# A nanobody against a MerR family regulator

The surface this nanobody covers is largely helical, with hydrophobic side chains flanked by charged ones and short loops between the helices. It belongs to a MerR family transcriptional regulator from Aurantimonas.

Target: MNLAIGDLSRRTGVKIPTIRYYEEIGLLPAPPRSAGNRRLYGEAHLRRLGFVRHARELGFDIEAIRELLDLAGHPTRPCAKADEIATAHLADIDRKRSEEHTS

Starting nanobody: QVKLQQSGGGLVQPGGSLRLSCAASESTSIPLQSGWYRQAPGNQRELVATINLLGDTNYADSVKGRFTISRDNAKNTVYLQMNNLEPGDTAVYYCNLLIVGPRLRFSSYWGQGTQVTVSS

The two are predicted to dock like this:
């Protein structure tokens, strides 16, 4: 998939100046260029831009979005975070089972 | 509060296939990562596959090339396609959803588990 910036804008609902701003600040990676030196956006850009727009709608600021994108880009970090939360949850379950016997 | 409903497990012969599903209740938060884990009797829960918010996937070495994780955002559902199943794949399979809110508060939700049994 190779999209011009106008096609990317239409498919994501993000205006062209905003797409260029996201590139400038590093939220959207620089796309490869055609022989005519036009930006060519792929499926990865489409998904990433869609996420950024959706996160903005939910109230995430730019720095929070940057942190989420950084976390997602490290394949082990989200798994480690999930394991951390799951471990705490399992401990709560074990504690509740023990508390069935009032002390 | 997100609830996860799993389906698609069962008994299958070696070399067979199954597709597991994990449907989330409606969510107003961003799923940073969805994953499948498995636990055989007497063993610790182990990672099988993950898919992140950008669609990048990661797999345990023991399942690479045989299992495929995918996501249907319209249905809030994550899938695990399991092909060429082996007896060593026998386990209870759990889906996990890691959700993050705007203040970067993380919450982890687990499905109820579904049994997969690979036996001749």
């Amino acid at each position: 998939m190779n999209l011009a910036i106008g096609d990317l804008s239409r498919r994501t609902g993000v205006k062209i100046p905003t797409i260029r701003y996201y590139e400038e600040i590093g939220l959207l990676p620089a796309p490869p260029r055609s022989a005519g030196n036009r930006r060519l956006y792929g499926e990865a850009h489409l998904r990433r831009l869609g996420f950024v727009r959706h996160a903005r709608e939910l109230g995430f600021d730019i720095e929070a979005i940057r942190e989420l994108l950084d976390l997602a880009g490290h394949p082990t970090r989200p798994c480690a975070k999930a394991d951390e939360i799951a471990t705490a949850h399992l401990a709560d379950i074990d504690r509740k089972r023990s508390e069935e016997h009032t002390s | 509060q997100v609830k996860l409903q799993q389906s698609g497990g069962g008994l299958v012969q070696p070399g067979g296939s199954l597709r597991l599903s994990c449907a989330a209740s409606e969510s107003t938060s961003i799923p940073l990562q969805s994953g499948w884990y498995r636990q055989a009797p007497g063993n610790q829960r182990e990672l099988v596959a993950t898919i992140n918010l950008l669609g990048d996937t990661n797999y345990a070495d023991s399942v690479k090339g045989r299992f495929t994780i995918s996501r249907d955002n319209a249905k809030n559902t994550v899938y695990l396609q399991m092909n060429n199943l082996e007896p060593g794949d026998t386990a209870v399979y759990y889906c996990n959803l890691l959700i993050v809110g705007p203040r970067l508060r993380f919450s982890s939700y687990w499905g109820q588990g579904t049994q997969v049994t690979v036996s001749s």

Numbering is sequential along each chain, with no antibody scheme. All structures and outcomes here are computed predictions, untested by experiment. Each round makes replacements in the template, the best design so far, and is compared with it.

## CDR3 and its neighbouring loops

Round 1 tries F106E+S108F in CDR3, and the modelled interface deteriorates. In the template, Phe106 lies against target Leu71, Lys81 and Ile85, while Ser108 touches Ile85. The variant cannot be placed reliably. Trading a ring for a charge beside hydrophobic residues is a plausible cost, although added bulk at 108 may also matter.

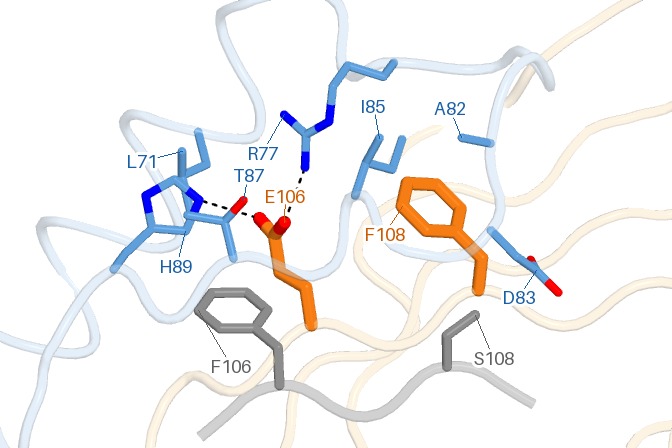
F106E+S108F near target Leu71 and Ile85, with old side chains gray, new ones orange and target residues blue. In every panel, a dashed line is a polar contact in that particular model; the text follows the consensus of the predictions, so the two can differ.

Round 2, N52W+G101W, comes out behind in the prediction. Asn52 in CDR2 had hydrogen-bonded to the backbone of target Ala72; tryptophan only grazes that area. In CDR3, Trp101 brushes target Phe60 no more than glycine did. The binder shifts, and its Leu54 loses a backbone hydrogen bond to target Arg47. The large rings seem to disturb the fit without adding packing.

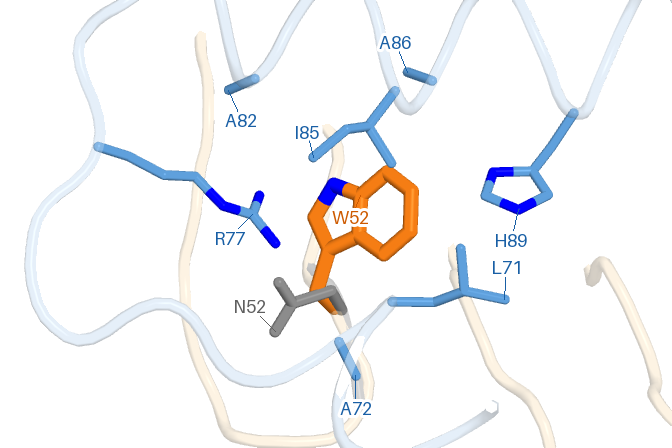
N52W near target Leu71, Ala72 and Ala82, with the old binder laid onto the new pose.

With L32N+V100I+F106R in round 3, predicted affinity decreases sharply. Leu32 in CDR1 and Phe106 had shared target Leu71, and Val100 in CDR3 had rested on target Phe60 and Leu68. No dependable pose remains. Two hydrophobic contacts turn polar together, so the conservative isoleucine cannot be judged separately.

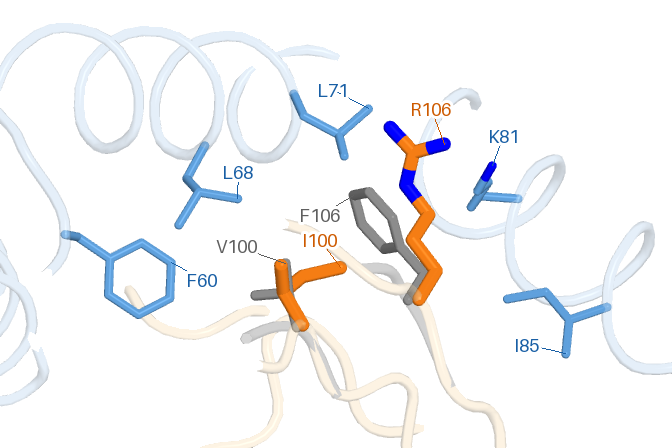
F106R+V100I laid onto the earlier pose, near target Phe60, Leu68 and Leu71.

Round 4 brings V100G+L104Y, and the modelled interface deteriorates severely. Glycine removes the side chain covering target Phe60 and Leu68. Tyrosine enlarges a CDR3 leucine that fitted against target Ala64, Glu67 and Leu68. A gap, crowding or both could explain why the model finds no convincing placement.

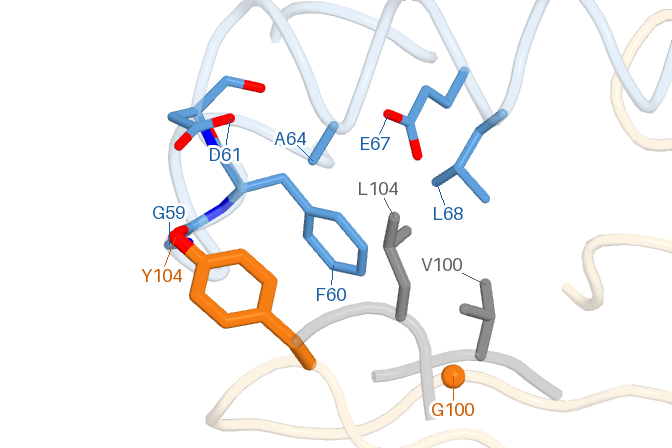
L104Y+V100G laid onto the earlier pose, near target Phe60, Ala64, Glu67 and Leu68.

## CDR1 and the hydrophobic patch

In round 5, I30D+S108R falls far behind in the prediction. Ile30 in CDR1 had nestled among target Phe51, Ala55, Leu58 and Phe60, which offer aspartate no compensating charge. Arginine likewise brings a charge where Ser108 met target Ile85. The resulting pose is too uncertain to separate these possible costs.

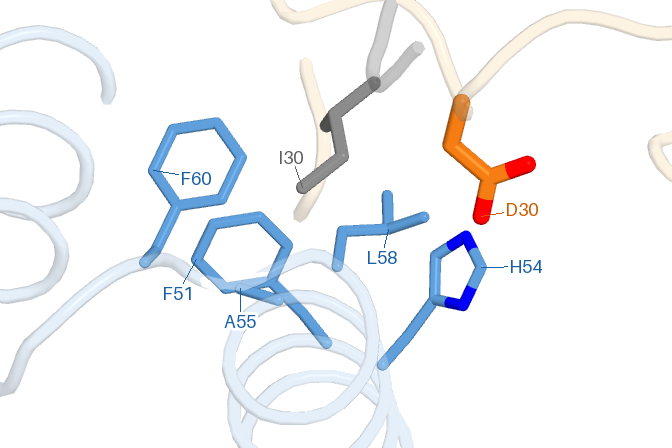
I30D laid onto the earlier pose, among target Phe51, Ala55, Leu58 and Phe60.

Round 6 tests L32F+G101N, and predicted affinity increases. Where Leu32 reached only target Leu71, phenylalanine spans Leu68, Leu71 and Ala72. Asn101 still just skims target Phe60. As the pose shifts, binder Pro102 gains target Gly59, while Phe106 leaves target Leu71 and Lys81. Broader hydrophobic coverage at 32 is the likelier benefit, though it is not tested alone. Both replacements enter the template.

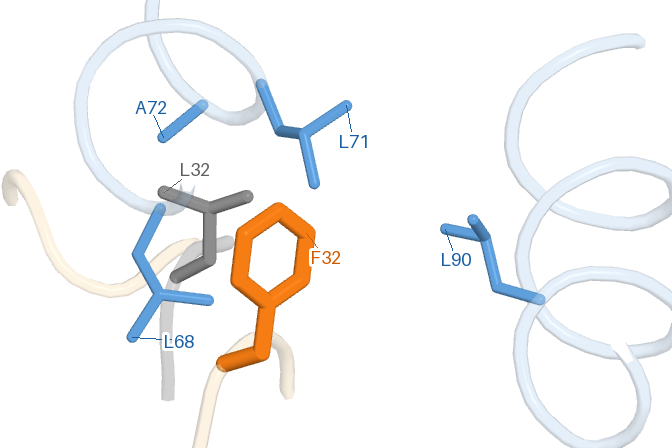
L32F beside target Leu68, Leu71 and Ala72.

For V100A+F106D, round 7, the modelled interface deteriorates greatly and no reliable pose emerges. Both CDR3 residues had contacted target Leu68, with Val100 also covering Phe60. Shortening one and charging the other probably leaves this nonpolar patch poorly covered.

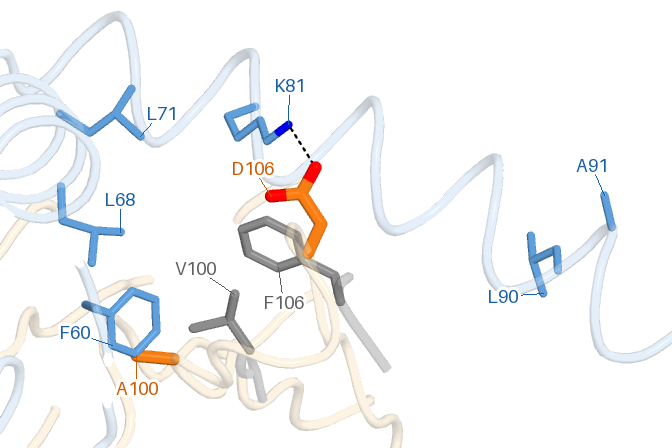
F106D+V100A near target Phe60, Leu68 and Leu71.

Round 8, T28N+V100D, also ends far behind in the prediction, without a trustworthy pose. Thr28 in CDR1 had only grazed target Leu58. Suspicion therefore falls on position 100: aspartate would give up favorable contact with water to sit against target Phe60 and Leu68.

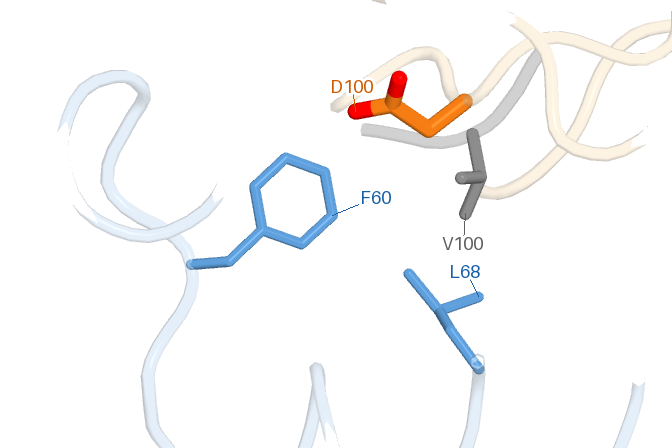
V100D laid onto the earlier pose, beside target Phe60 and Leu68.

## The edges of the interface and the helix at target His89

Predicted affinity decreases with N58M+F106V in round 9. In CDR2, Asn58 had brushed target Cys79, whereas methionine settles against Thr76 and Pro78. The pose shifts, and position 106 exchanges target Leu68 for Leu90. Valine is hydrophobic but may be too short to substitute for the ring, and the new methionine contacts yield no net gain.

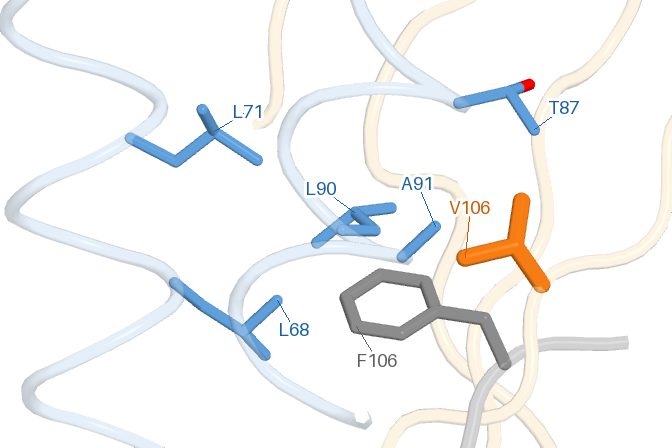
F106V near target Leu68, Leu71 and Leu90.

Round 10 makes T28G+Q33D in CDR1, and the modelled interface improves. Gln33 had no consistent partner in the template; aspartate lies against target His89 and hydrogen-bonds to it. Gly28 remains peripheral. The binder repositions, bringing its Phe32 onto target Ile93 and its framework Tyr37 and Arg45 onto target Ala82. The gain may reflect this whole rearrangement as much as the new bond. This design becomes the template.

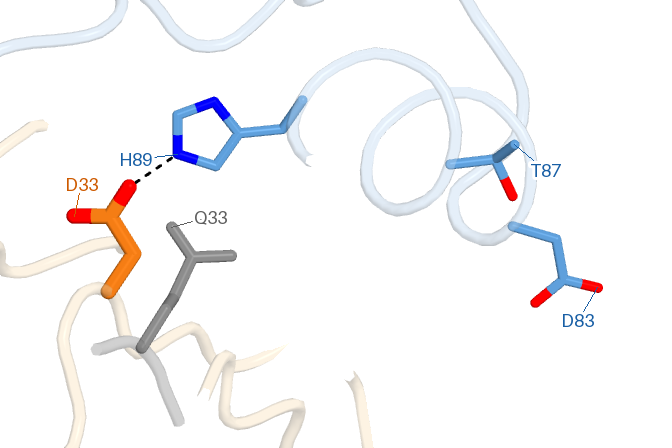
Q33D with target Asp83, Thr87 and His89.

F32R+S108D, in round 11, brings a large decrease in predicted affinity. Phe32 had covered target Leu68, Leu71, Ala72 and Ile93; arginine keeps only Leu71. Asp108, like the serine before it, scarcely reaches target Ala86. Hydrogen bonds from binder Asp33 to target His89 and from the binder's Leu104 backbone to target Arg97 disappear. A flexible, charged chain appears to be a poor substitute for the ring.

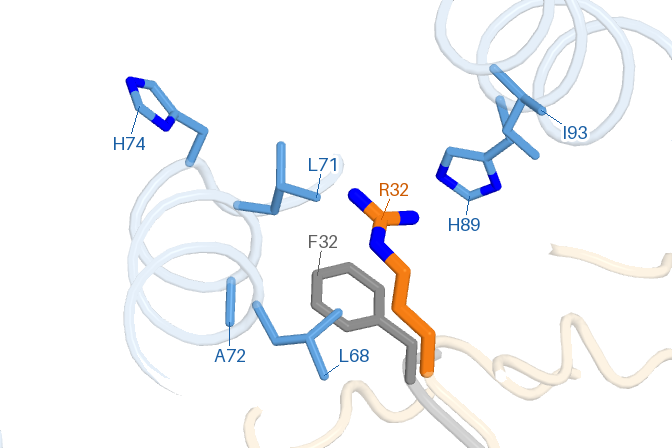
F32R among target Leu68, Leu71, Ala72 and Ile93.

## Side-chain size across the three loops

Round 12 combines G28L+V100F+L104S and comes out far behind in the prediction. Leu28 merely brushes target Leu58. Phe100 retains target Phe60 but loses Leu68, and Ser104 keeps none of leucine's contacts with target Phe60, Ala64, Glu67, Leu68 and Arg97. The displaced binder also lets go of target His89. Extra bulk at 100 apparently cannot make up for the packing lost at 104.

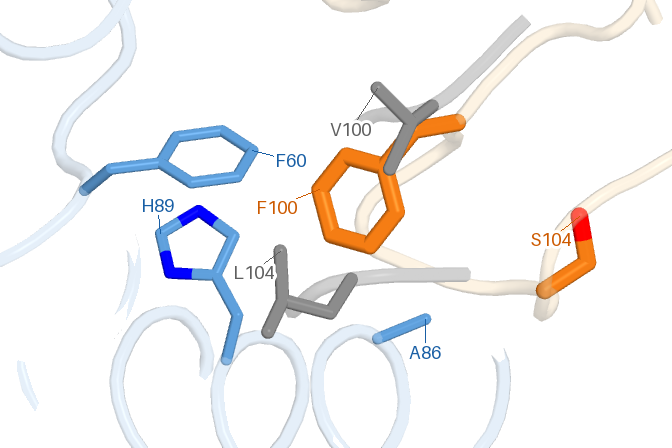
L104S+V100F with target Phe60, Ala86 and His89, the old binder laid onto the new pose.

After S29I+D33L+L53F in round 13, predicted affinity is essentially unchanged. In CDR2, Phe53 adds target Leu68 and Leu69 to leucine's contacts with Phe51 and Ala72. In CDR1, Ile29 stays marginal and Leu33 loses target His89. With the shifted pose, binder Phe32 also leaves target Ala72 and Ile93. Gains and losses may cancel, and the template stays.

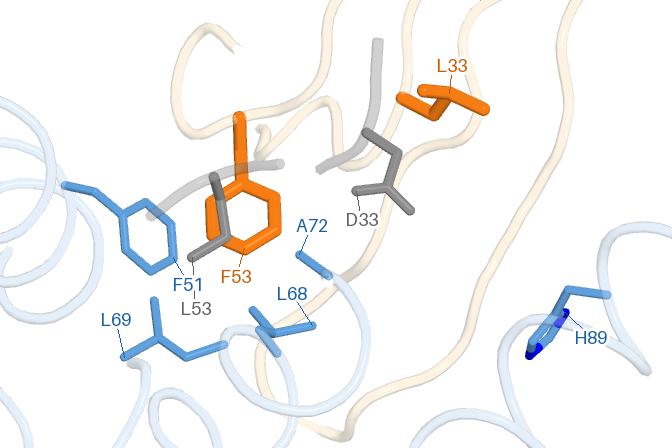
L53F+D33L with target Phe51, Leu68, Leu69, Ala72 and His89.

Round 14 introduces L54D+L104F, and the modelled interface deteriorates markedly. Asp54 in CDR2 keeps the backbone hydrogen bond to target Arg47 and gains a salt bridge with Arg48, but gives up leucine's contact with Ala72. Phe104 loses target Phe60 and the hydrogen bond to Arg97, and binder Phe106 slips off target Leu71. A salt bridge, which must compete with water, seems not to repay these losses.

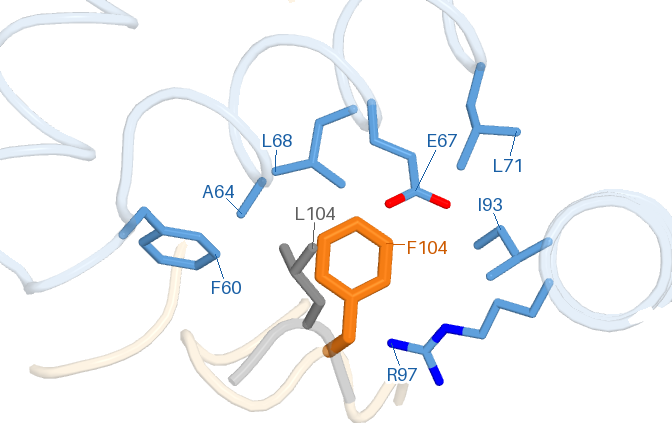
L104F near target Phe60, Ala64, Glu67, Leu68 and Arg97.

In round 15, S29V+P31I+L53N comes out ahead in the prediction. In CDR1, Val29 grazes target Leu58 as serine did, and position 31 still lacks a steady partner. Asn53 keeps target Phe51 but releases Ala72, while binder Leu54 gains Phe51. These small contact changes do not explain the result. All three replacements are carried forward.

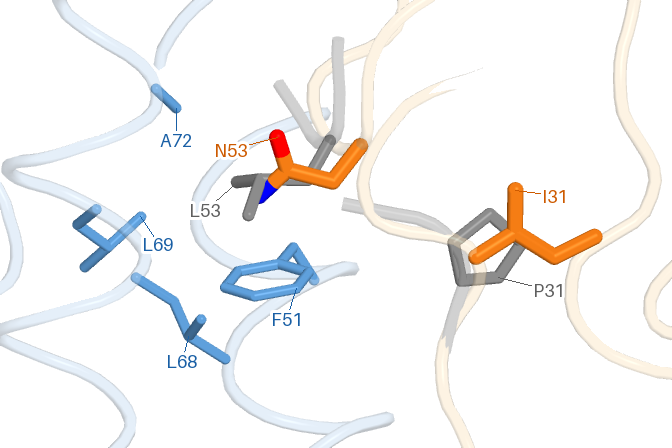
L53N+P31I with target Phe51, Leu68, Leu69 and Ala72.

Round 16, D33Q+S108Q, leaves the modelled interface about as good as before. Glutamine at 33 preserves aspartate's packing and hydrogen bond with target His89, suggesting that this contact needs no negative charge. Gln108 sits more firmly on target Ala86 than serine did, but binder Leu98 loses His89. The template is retained.

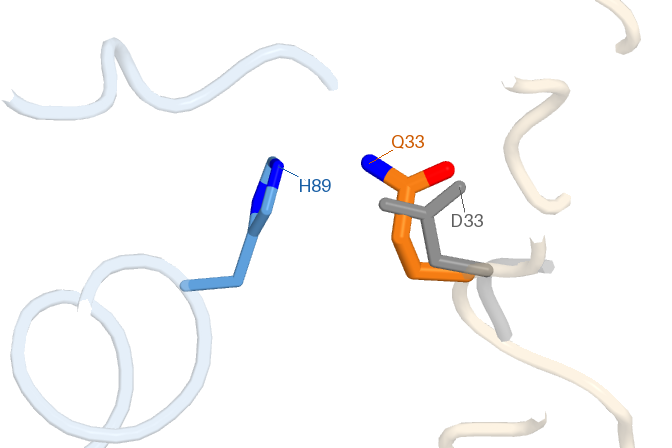
D33Q beside target His89.

## The whole interface

The best design is that of round 15, carrying T28G+S29V+P31I+L32F+Q33D+L53N+G101N. It is far ahead of the start in the prediction, and its interface is modelled with confidence.

Final nanobody: QVKLQQSGGGLVQPGGSLRLSCAASESGVIIFDSGWYRQAPGNQRELVATINNLGDTNYADSVKGRFTISRDNAKNTVYLQMNNLEPGDTAVYYCNLLIVNPRLRFSSYWGQGTQVTVSS

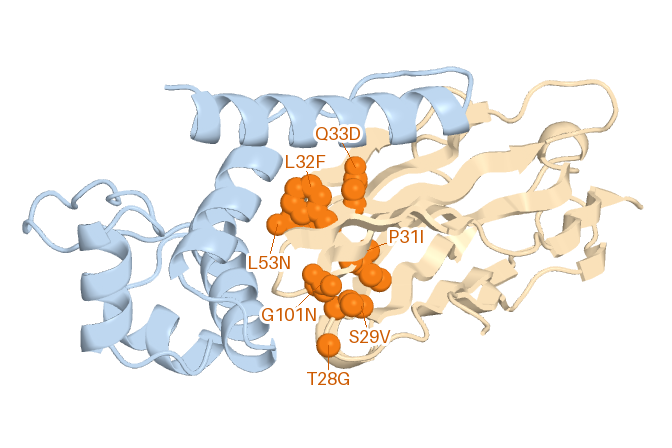
The final complex, with the target pale blue, the binder pale orange and side chains that differ from the start as orange spheres.

The predictions favor continuous hydrophobic cover, although paired and triple replacements make individual preferences inferences. Binder Ile30 fills the patch around target Phe51, Leu58 and Phe60. Aromatic rings at binder positions 32 and 106 cover target Leu68 and Leu71. Val100 and Leu104 meet target Phe60 and Leu68, and appear to need their particular sizes: every variant with either one enlarged or shortened falls far behind in the prediction.

Around this core, binder Leu54 combines hydrophobic packing with a backbone hydrogen bond to target Arg47, which also forms a salt bridge with binder Asp56. Aspartate or glutamine at binder position 33 suits target His89, while position 53 accommodates either a polar or an aromatic side chain. The predictions argue against charges at binder positions 30, 32, 100 and 106, against paired tryptophans at 52 and 101, and against sacrificing core packing for a contact at the edge.